Designing a minibinder for the ACT1 domain-containing NAD-glutamate dehydrogenase protein

This site asks a binder to cover exposed hydrophobic side chains without stranding the charged groups beside them. Leucines, a valine and a phenylalanine lie among aspartates and arginines, which are costly to remove from water unless they gain a partner. The surface belongs to the NAD-glutamate dehydrogenase N-terminal ACT1 domain-containing protein of Methylobacterium tarhaniae. All structures and binding outcomes here are model predictions, not experimental measurements.

Target sequence: MIRDRLIEAVTDAVGGQAEYGEFVRDLFGRVSVDDLGDYAPASLATLTVAARDHLARPRRPGRPADVALHDVRVTRGRQSQGITVVEVVDDNRPFLLDSTLAALTAHGLSPDLVAHPILGVERDSAGVLRRLVGETTAEANDGWVRESLIHIHVDRIEGEDR

Starting minibinder, 87 residues: MSMYEKIRVLLDELERDPDPDDSAAGRLIKAALSKVRADGGAKDLHELARLVGAALLADPAYRDAPQQLRDTTMISLHRAVRIVANQ

Modelled complex:
Amino acid sequence: MIRDRLIEAVTDAVGGQAEYGEFVRDLFGRVSVDDLGDYAPASLATLTVAARDHLARPRRPGRPADVALHDVRVTRGRQSQGITVVEVVDDNRPFLLDSTLAALTAHGLSPDLVAHPILGVERDSAGVLRRLVGETTAEANDGWVRESLIHIHVDRIEGEDR
Amino acid sequence: MSMYEKIRVLLDELERDPDPDDSAAGRLIKAALSKVRADGGAKDLHELARLVGAALLADPAYRDAPQQLRDTTMISLHRAVRIVANQ
Repeated sequence: MIRDRLIEAVTDAVGGQAEYGEFVRDLFGRVSVDDLGDYAPASLATLTVAARDHLARPRRPGRPADVALHDVRVTRGRQSQGITVVEVVDDNRPFLLDSTLAALTAHGLSPDLVAHPILGVERDSAGVLRRLVGETTAEANDGWVRESLIHIHVDRIEGEDR
Repeated sequence: MSMYEKIRVLLDELERDPDPDDSAAGRLIKAALSKVRADGGAKDLHELARLVGAALLADPAYRDAPQQLRDTTMISLHRAVRIVANQ
């Protein structure tokens, strides 16, 4: 399948750390093939590593959303392009993506790619990520909770919108 | 074609998707789009995306939908708008 080939190519570009390679499908597995196909696999690999590192930041339940903006250069088609990646890590709660997209729209920003995996994670009492169960719709249990990772590409953002 | 007709074509394709979330997303967006048109419409694609998003939030079928369907619906809306904007 075309999606599986794309995911494999990105995973190969991530290289040697299995946890990052496994995260490729968690992050991009539901994104449209047409949106993914525009990007060079190496560019998506770089973004996967950054997203996994963002998820890995220590986080305790009930904390405010961990919002990050990443200015990165990616290859789309034959062109090198500057984008901003808007990333949010939060407890999984309703309408988080809706609110995020509404904020971007209010600032005149159009998303080029949107991913919103809902991830099962195990964190210790200090909030350190101990295990990633992966993308899941299953209810949380004693061993893990559900967190949202929102990952959106827009044209590079300057100034106050950061 | 008008921006509404261009969006509608993409939504018709979405409704034919074998994934039940994609087909349901297409129906939800079409209902919201019809509401926006009936309420006076939007002047451009940016306003259209905003107004359709607001109409979805007002629709009980969307609000009460499972989170996966809500996300698919919002993602599909913004993708459709982006595709038309690039035509």

Substitutions are always in the binder, which meets the target through its third, fourth and fifth helices. Each trial is compared with the working design, the best one so far.

Trial 1 makes p.His46Leu + p.Gln68Arg. His46, in the third helix, rests against target Gly108, and Gln68, in the fifth, against target Arg30. The modelled interface improves, and both substitutions enter the working design. Leu46 covers target Thr105 as well as Gly108, while Arg68 stays against Arg30 despite their like charges. The wider nonpolar contact is a plausible cause, though neither change is tested alone.

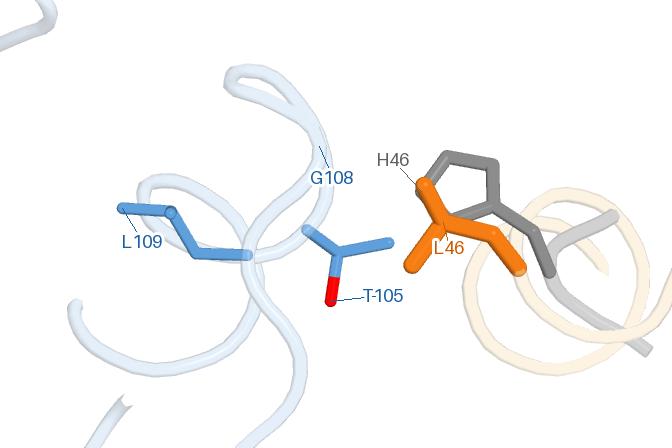
Binder p.His46Leu near target Thr105, Gly108 and Leu109, with the old side chain gray, the new one orange and target residues blue. Only one of the repeated predictions is pictured each time, with dashes for its possible hydrogen bonds; a bond that most other predictions lack is treated as absent in the text.

Trial 2, p.Leu46Lys + p.Arg68Tyr, replaces the leucine on target Thr105 and Gly108 and the arginine beside target Arg30. The variant is expected to be a weaker binder and is dropped. Lys46 keeps only Thr105, and Tyr68 leaves Arg30 for target Thr137. Either lost contact could account for the decline.

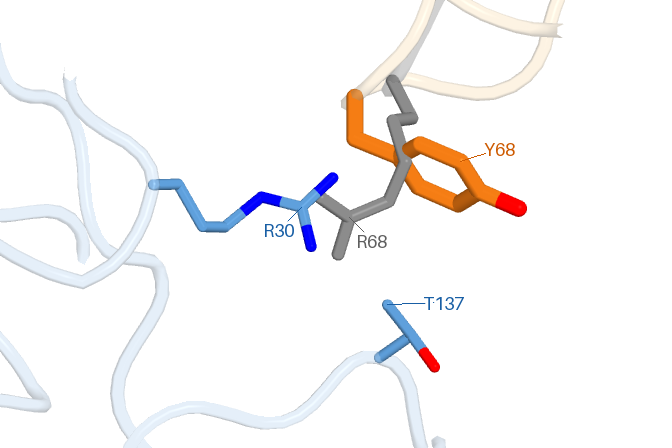
Binder p.Arg68Tyr with target Arg30 and Thr137.

Trial 3 is p.Tyr62Trp + p.Arg68Pro. Tyr62, in the fourth helix, hydrogen-bonds to target Asp98, and Arg68 lies along target Arg30. By the model, this design is far less likely to bind. Trp62 touches target Phe95 and Asp98 without the hydrogen bond, and Pro68 has no lasting contact. The missing hydroxyl may matter, and proline, which lacks a backbone NH, may also disturb its helix.

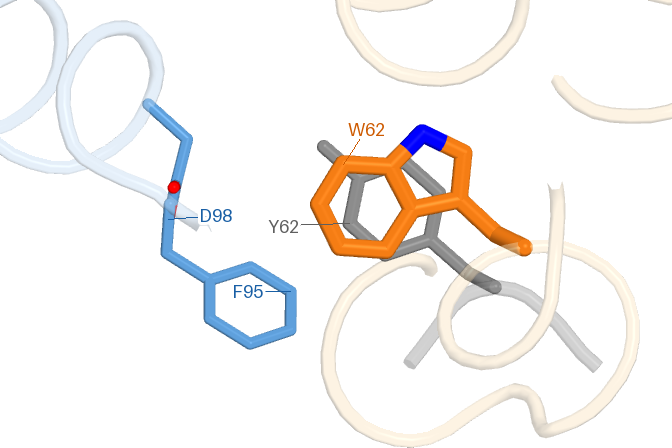
Binder p.Tyr62Trp with target Phe95 and Asp98.

Trial 4 combines p.Leu46Ser + p.Tyr62Asn + p.Arg63Tyr. Leu46 covers target Thr105 and Gly108, Tyr62 bonds to target Asp98, and Arg63 grazes target Phe95. The modelled interface deteriorates sharply. Ser46 only brushes Thr105 and Asn62 finds no steady partner, although Tyr63 settles against Phe95. Binder Arg70 loses Phe95, while binder Asp21 and Arg79 gain salt bridges to target Arg30 and Asp34, respectively. These gains apparently cannot make up for the lost packing and hydrogen bond.

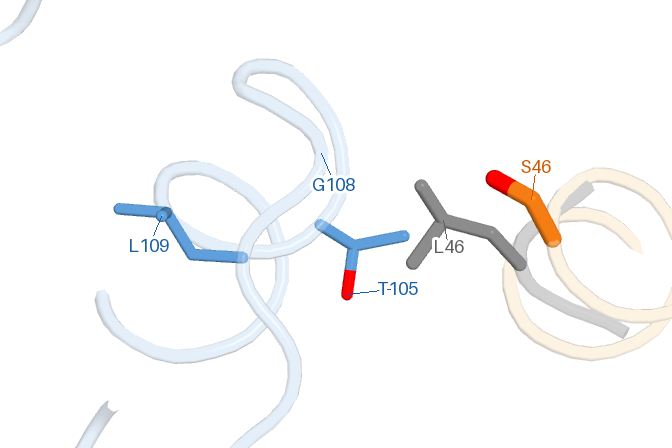
Binder p.Leu46Ser with target Thr105, Gly108 and Leu109.

Trial 5 introduces p.Ala49Val + p.Arg68Leu. Ala49, in the third helix, has no stable target contact, and Arg68 sits beside target Arg30. The result is expected to be a stronger binder and becomes the working design. Val49 just reaches target Thr105, and Leu68 lies against Arg30 without a like charge. Binder Tyr62 loses its packing against target Asp98 but keeps the hydrogen bond. Added nonpolar bulk, reduced repulsion or both may explain the gain.

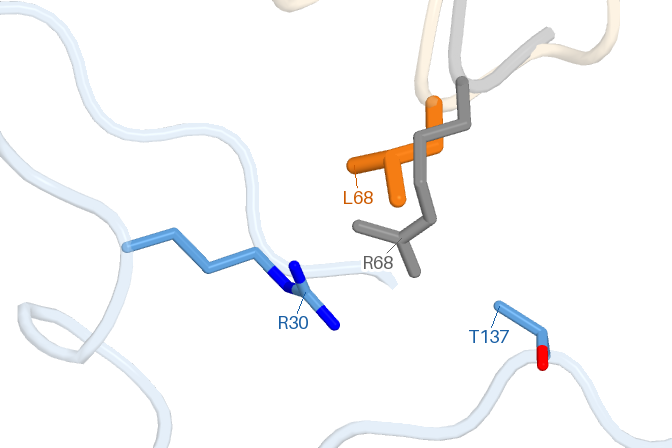
Binder p.Arg68Leu with target Arg30 and Thr137.

Trial 6 makes p.Gln67Phe + p.His78Tyr in the fifth helix. Gln67 hydrogen-bonds to target Asn92 and touches Ile118, while His78 lies against target Leu101 and Pro111. The model rates the variant much less likely to bind. Phe67 contacts target His116, Ile118 and Thr137 but cannot bond to Asn92. Tyr78 keeps the histidine's partners, and binder Met74 gains contact with target Asp98. Extra packing may be a poor trade for the hydrogen bond, or tyrosine may fit its site badly.

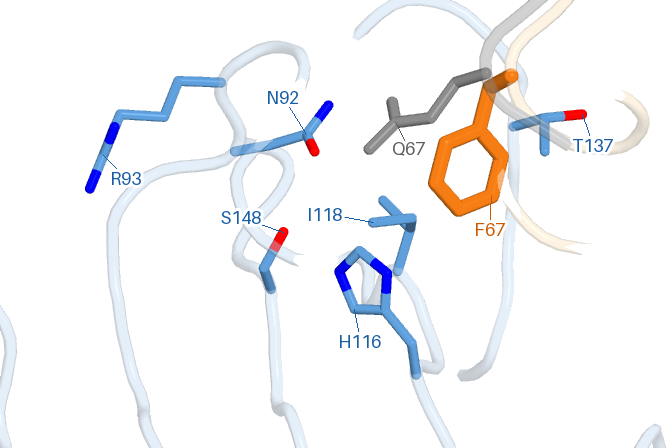
Binder p.Gln67Phe with target Asn92, His116, Ile118 and Thr137.

Trial 7 tests p.Gln67Val + p.Arg82Gln. Gln67 engages target Asn92 and Ile118. Arg82 forms a salt bridge with target Asp35, bonds to the target backbone at Pro111 and touches Asp112. The modelled interface deteriorates. Val67 retains only Ile118, and Gln82 hydrogen-bonds to the Pro111 backbone and to Asp112. Binder Leu57 and Tyr62 also gain packing against target Asp98. Losing the Asn92 bond and the salt bridge probably outweighs these additions.

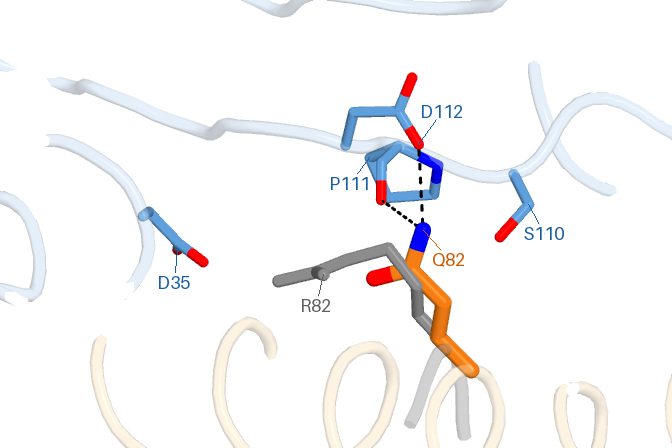
Binder p.Arg82Gln with target Asp35, Pro111 and Asp112.

Trial 8 is p.Arg50Tyr + p.Gln67Asn + p.Arg82Met. Arg50 skims target Thr105, Gln67 bonds to target Asn92, and Arg82 pairs with target Asp35. A far weaker binder is expected. The model cannot place it reliably, so its contacts are unknown. On chemical grounds, asparagine may be too short for the glutamine's bond, and methionine cannot form a salt bridge.

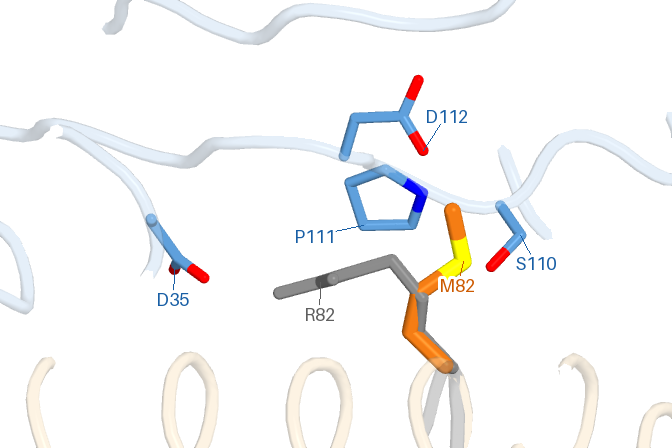
Binder p.Arg82Met, laid onto the earlier design's pose, with target Asp35, Pro111 and Asp112.

Trial 9, p.His78Phe + p.Arg82Phe, changes the histidine on target Leu101 and Pro111 and, a helical turn away, the arginine beside target Asp35 and Asp112. Binding becomes far less likely, by the model, and no dependable arrangement of the complex emerges. Two nonpolar rings presumably leave the nearby carboxylates and backbone short of polar partners.

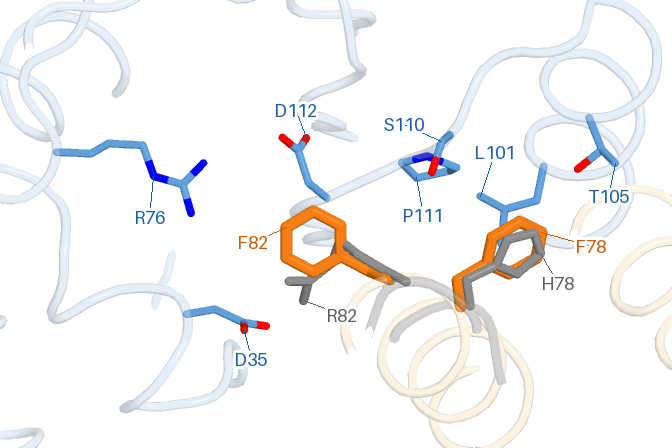
Binder p.His78Phe + p.Arg82Phe with target Asp35, Leu101, Pro111 and Asp112.

Trial 10 applies p.Arg70Phe + p.Asp71Asn + p.Ile75Thr to the fifth helix. Arg70 leans on target Phe95. Asp71 touches target Leu97 and hydrogen-bonds to target His116, close to the like-charged Asp98. Ile75 covers target Leu97 and Val114. The variant is expected to be a much weaker binder, and its position on the target is uncertain. Threonine may be too small and polar for that hydrophobic patch, but the three effects cannot be separated.

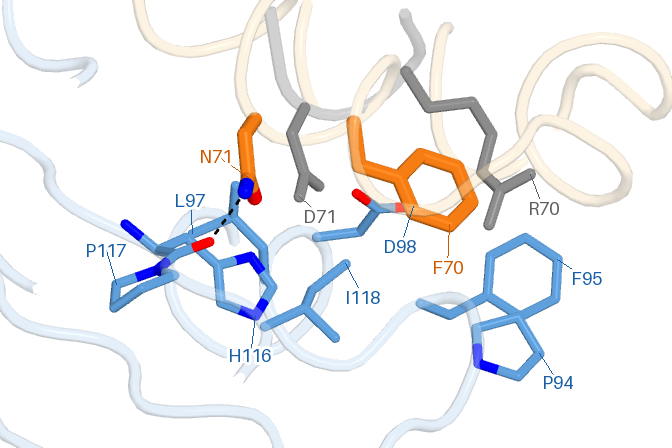
Binder p.Arg70Phe + p.Asp71Asn with target Phe95, Leu97, Asp98 and His116.

Trial 11 makes p.Gly53Ala + p.Leu57Gln + p.Leu68Arg. In the third helix, Gly53 has no steady target contact and Leu57 touches target Phe95, while Leu68 in the fifth meets target Arg30. By the model, this design is more likely to bind, and all three substitutions join the working design. Gln57 hydrogen-bonds to target Asp98, plausibly a good exchange beside a carboxylate. Ala53 stays out of contact but may steady the helix. Arg68 brings the like charge back beside Arg30, which suggests that this repulsion is tolerable.

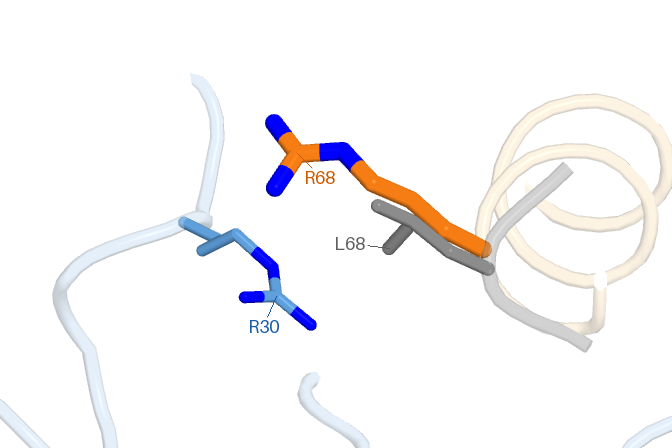
Binder p.Leu68Arg with target Arg30.

Trial 12 combines p.Arg63Tyr + p.Ile75Val + p.Arg79Gln. Arg63 now rests on target Phe95, Ile75 spans target Leu97 and Val114, and Arg79 forms a salt bridge with target Asp35. The modelled interface deteriorates greatly. Tyr63 keeps Phe95, but Val75 loses Leu97 and Gln79 hardly reaches Asp35. Reduced hydrophobic cover and the missing charge pair are the likely costs.

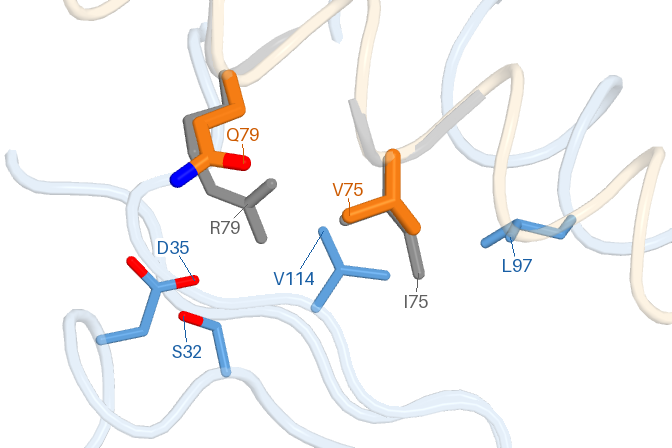
Binder p.Ile75Val + p.Arg79Gln with target Ser32, Asp35, Leu97 and Val114.

Trial 13, p.Arg63Leu + p.Arg79Lys, replaces the arginines that meet target Phe95 and Asp35. Predicted binding is about the same, so the working design stands. Leu63 still contacts Phe95, and Lys79 preserves the salt bridge while adding a hydrogen bond to target Ser32. Either positive side chain seems able to serve at position 79.

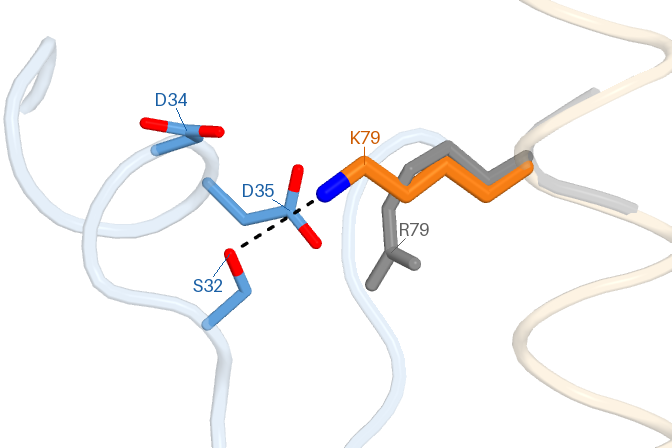
Binder p.Arg79Lys with target Ser32, Asp34 and Asp35.

Trial 14 tests p.Tyr62Lys + p.Arg70Lys. Tyr62 donates a hydrogen bond to target Asp98, and Arg70 lies against target Phe95. The variant is far less likely to bind, by the model, which finds no reliable placement for it. Flexible lysine may reproduce neither the tyrosine's well-positioned hydroxyl nor the flat guanidinium group that suits an aromatic neighbor.

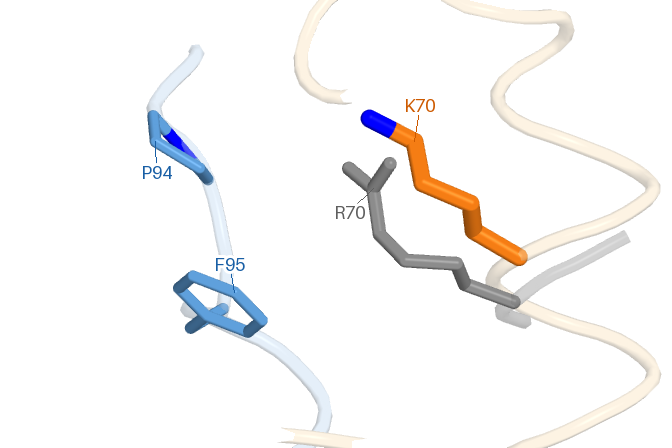
Binder p.Arg70Lys with target Pro94 and Phe95.

Trial 15 is p.Leu46Phe + p.Arg63Ile + p.His78Thr. Leu46 covers target Thr105 and Gly108, Arg63 touches target Phe95, and His78 spans target Leu101 and Pro111. This design is expected to be a weaker binder and is set aside. Phe46 and Ile63 keep their predecessors' partners, Thr78 loses Pro111, and binder Arg79 gains a salt bridge to target Asp34. Threonine's shorter reach is a reasonable suspect, though the other substitutions may contribute.

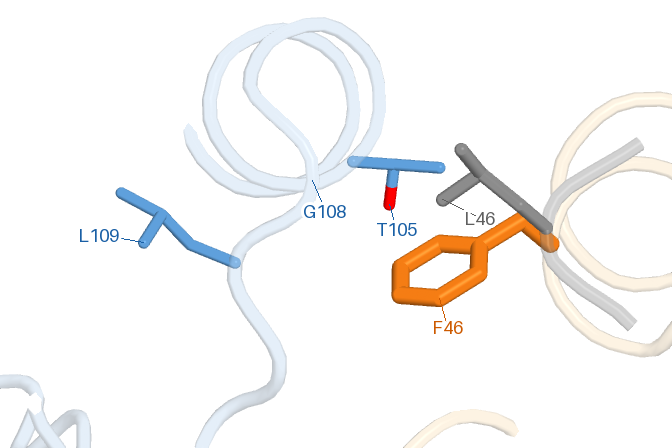
Binder p.Leu46Phe with target Thr105, Gly108 and Leu109.

The best design overall comes from trial 11. It carries p.His46Leu + p.Ala49Val + p.Gly53Ala + p.Leu57Gln + p.Gln68Arg and is expected to be a far stronger binder than the starting design.

Final sequence: MSMYEKIRVLLDELERDPDPDDSAAGRLIKAALSKVRADGGAKDLLELVRLVAAALQADPAYRDAPQRLRDTTMISLHRAVRIVANQ

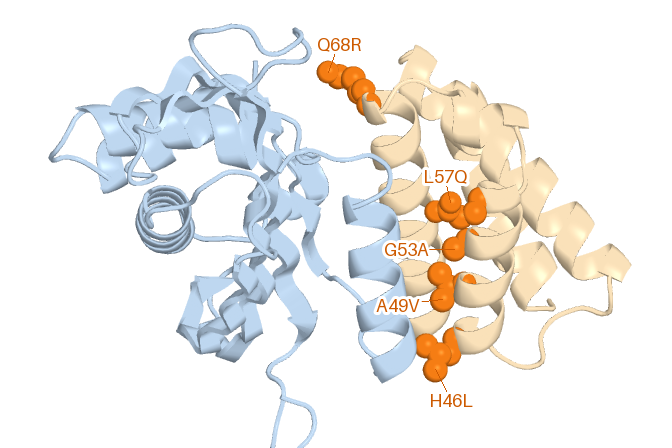
The final complex, with the target pale blue, the binder pale orange and side chains that differ from the start as orange spheres.

The predictions favor a binder whose fifth helix matches the target's mix of nonpolar and polar groups. Ile75 covers target Leu97 and Val114, His78 fits against target Leu101 and Pro111, and Arg70 rests on target Phe95. Gln67 and Asp71 hydrogen-bond to target Asn92 and His116, respectively. Positive side chains at binder positions 79 and 82 pair with target Asp35, with lysine apparently acceptable at 79.

From the neighboring helices, the model favors neutral hydrogen-bond donors for target Asp98, supplied by Gln57 and Tyr62, and moderately sized aliphatic residues near target Thr105, supplied by Leu46 and Val49. Binder positions 63 and 68 look more permissive, each accepting arginine or leucine.

Because every trial changes several residues, what to avoid remains an inference. The predictions disfavor designs that replace Tyr62, Gln67, Arg70 or His78, shrink Ile75, neutralize position 79 or 82, or put lysine or serine at 46 or proline at 68. No variant that introduces a new aromatic side chain improves the modelled interface, so ring bulk looks like a poor substitute for the hydrogen bonds and salt bridges this surface offers.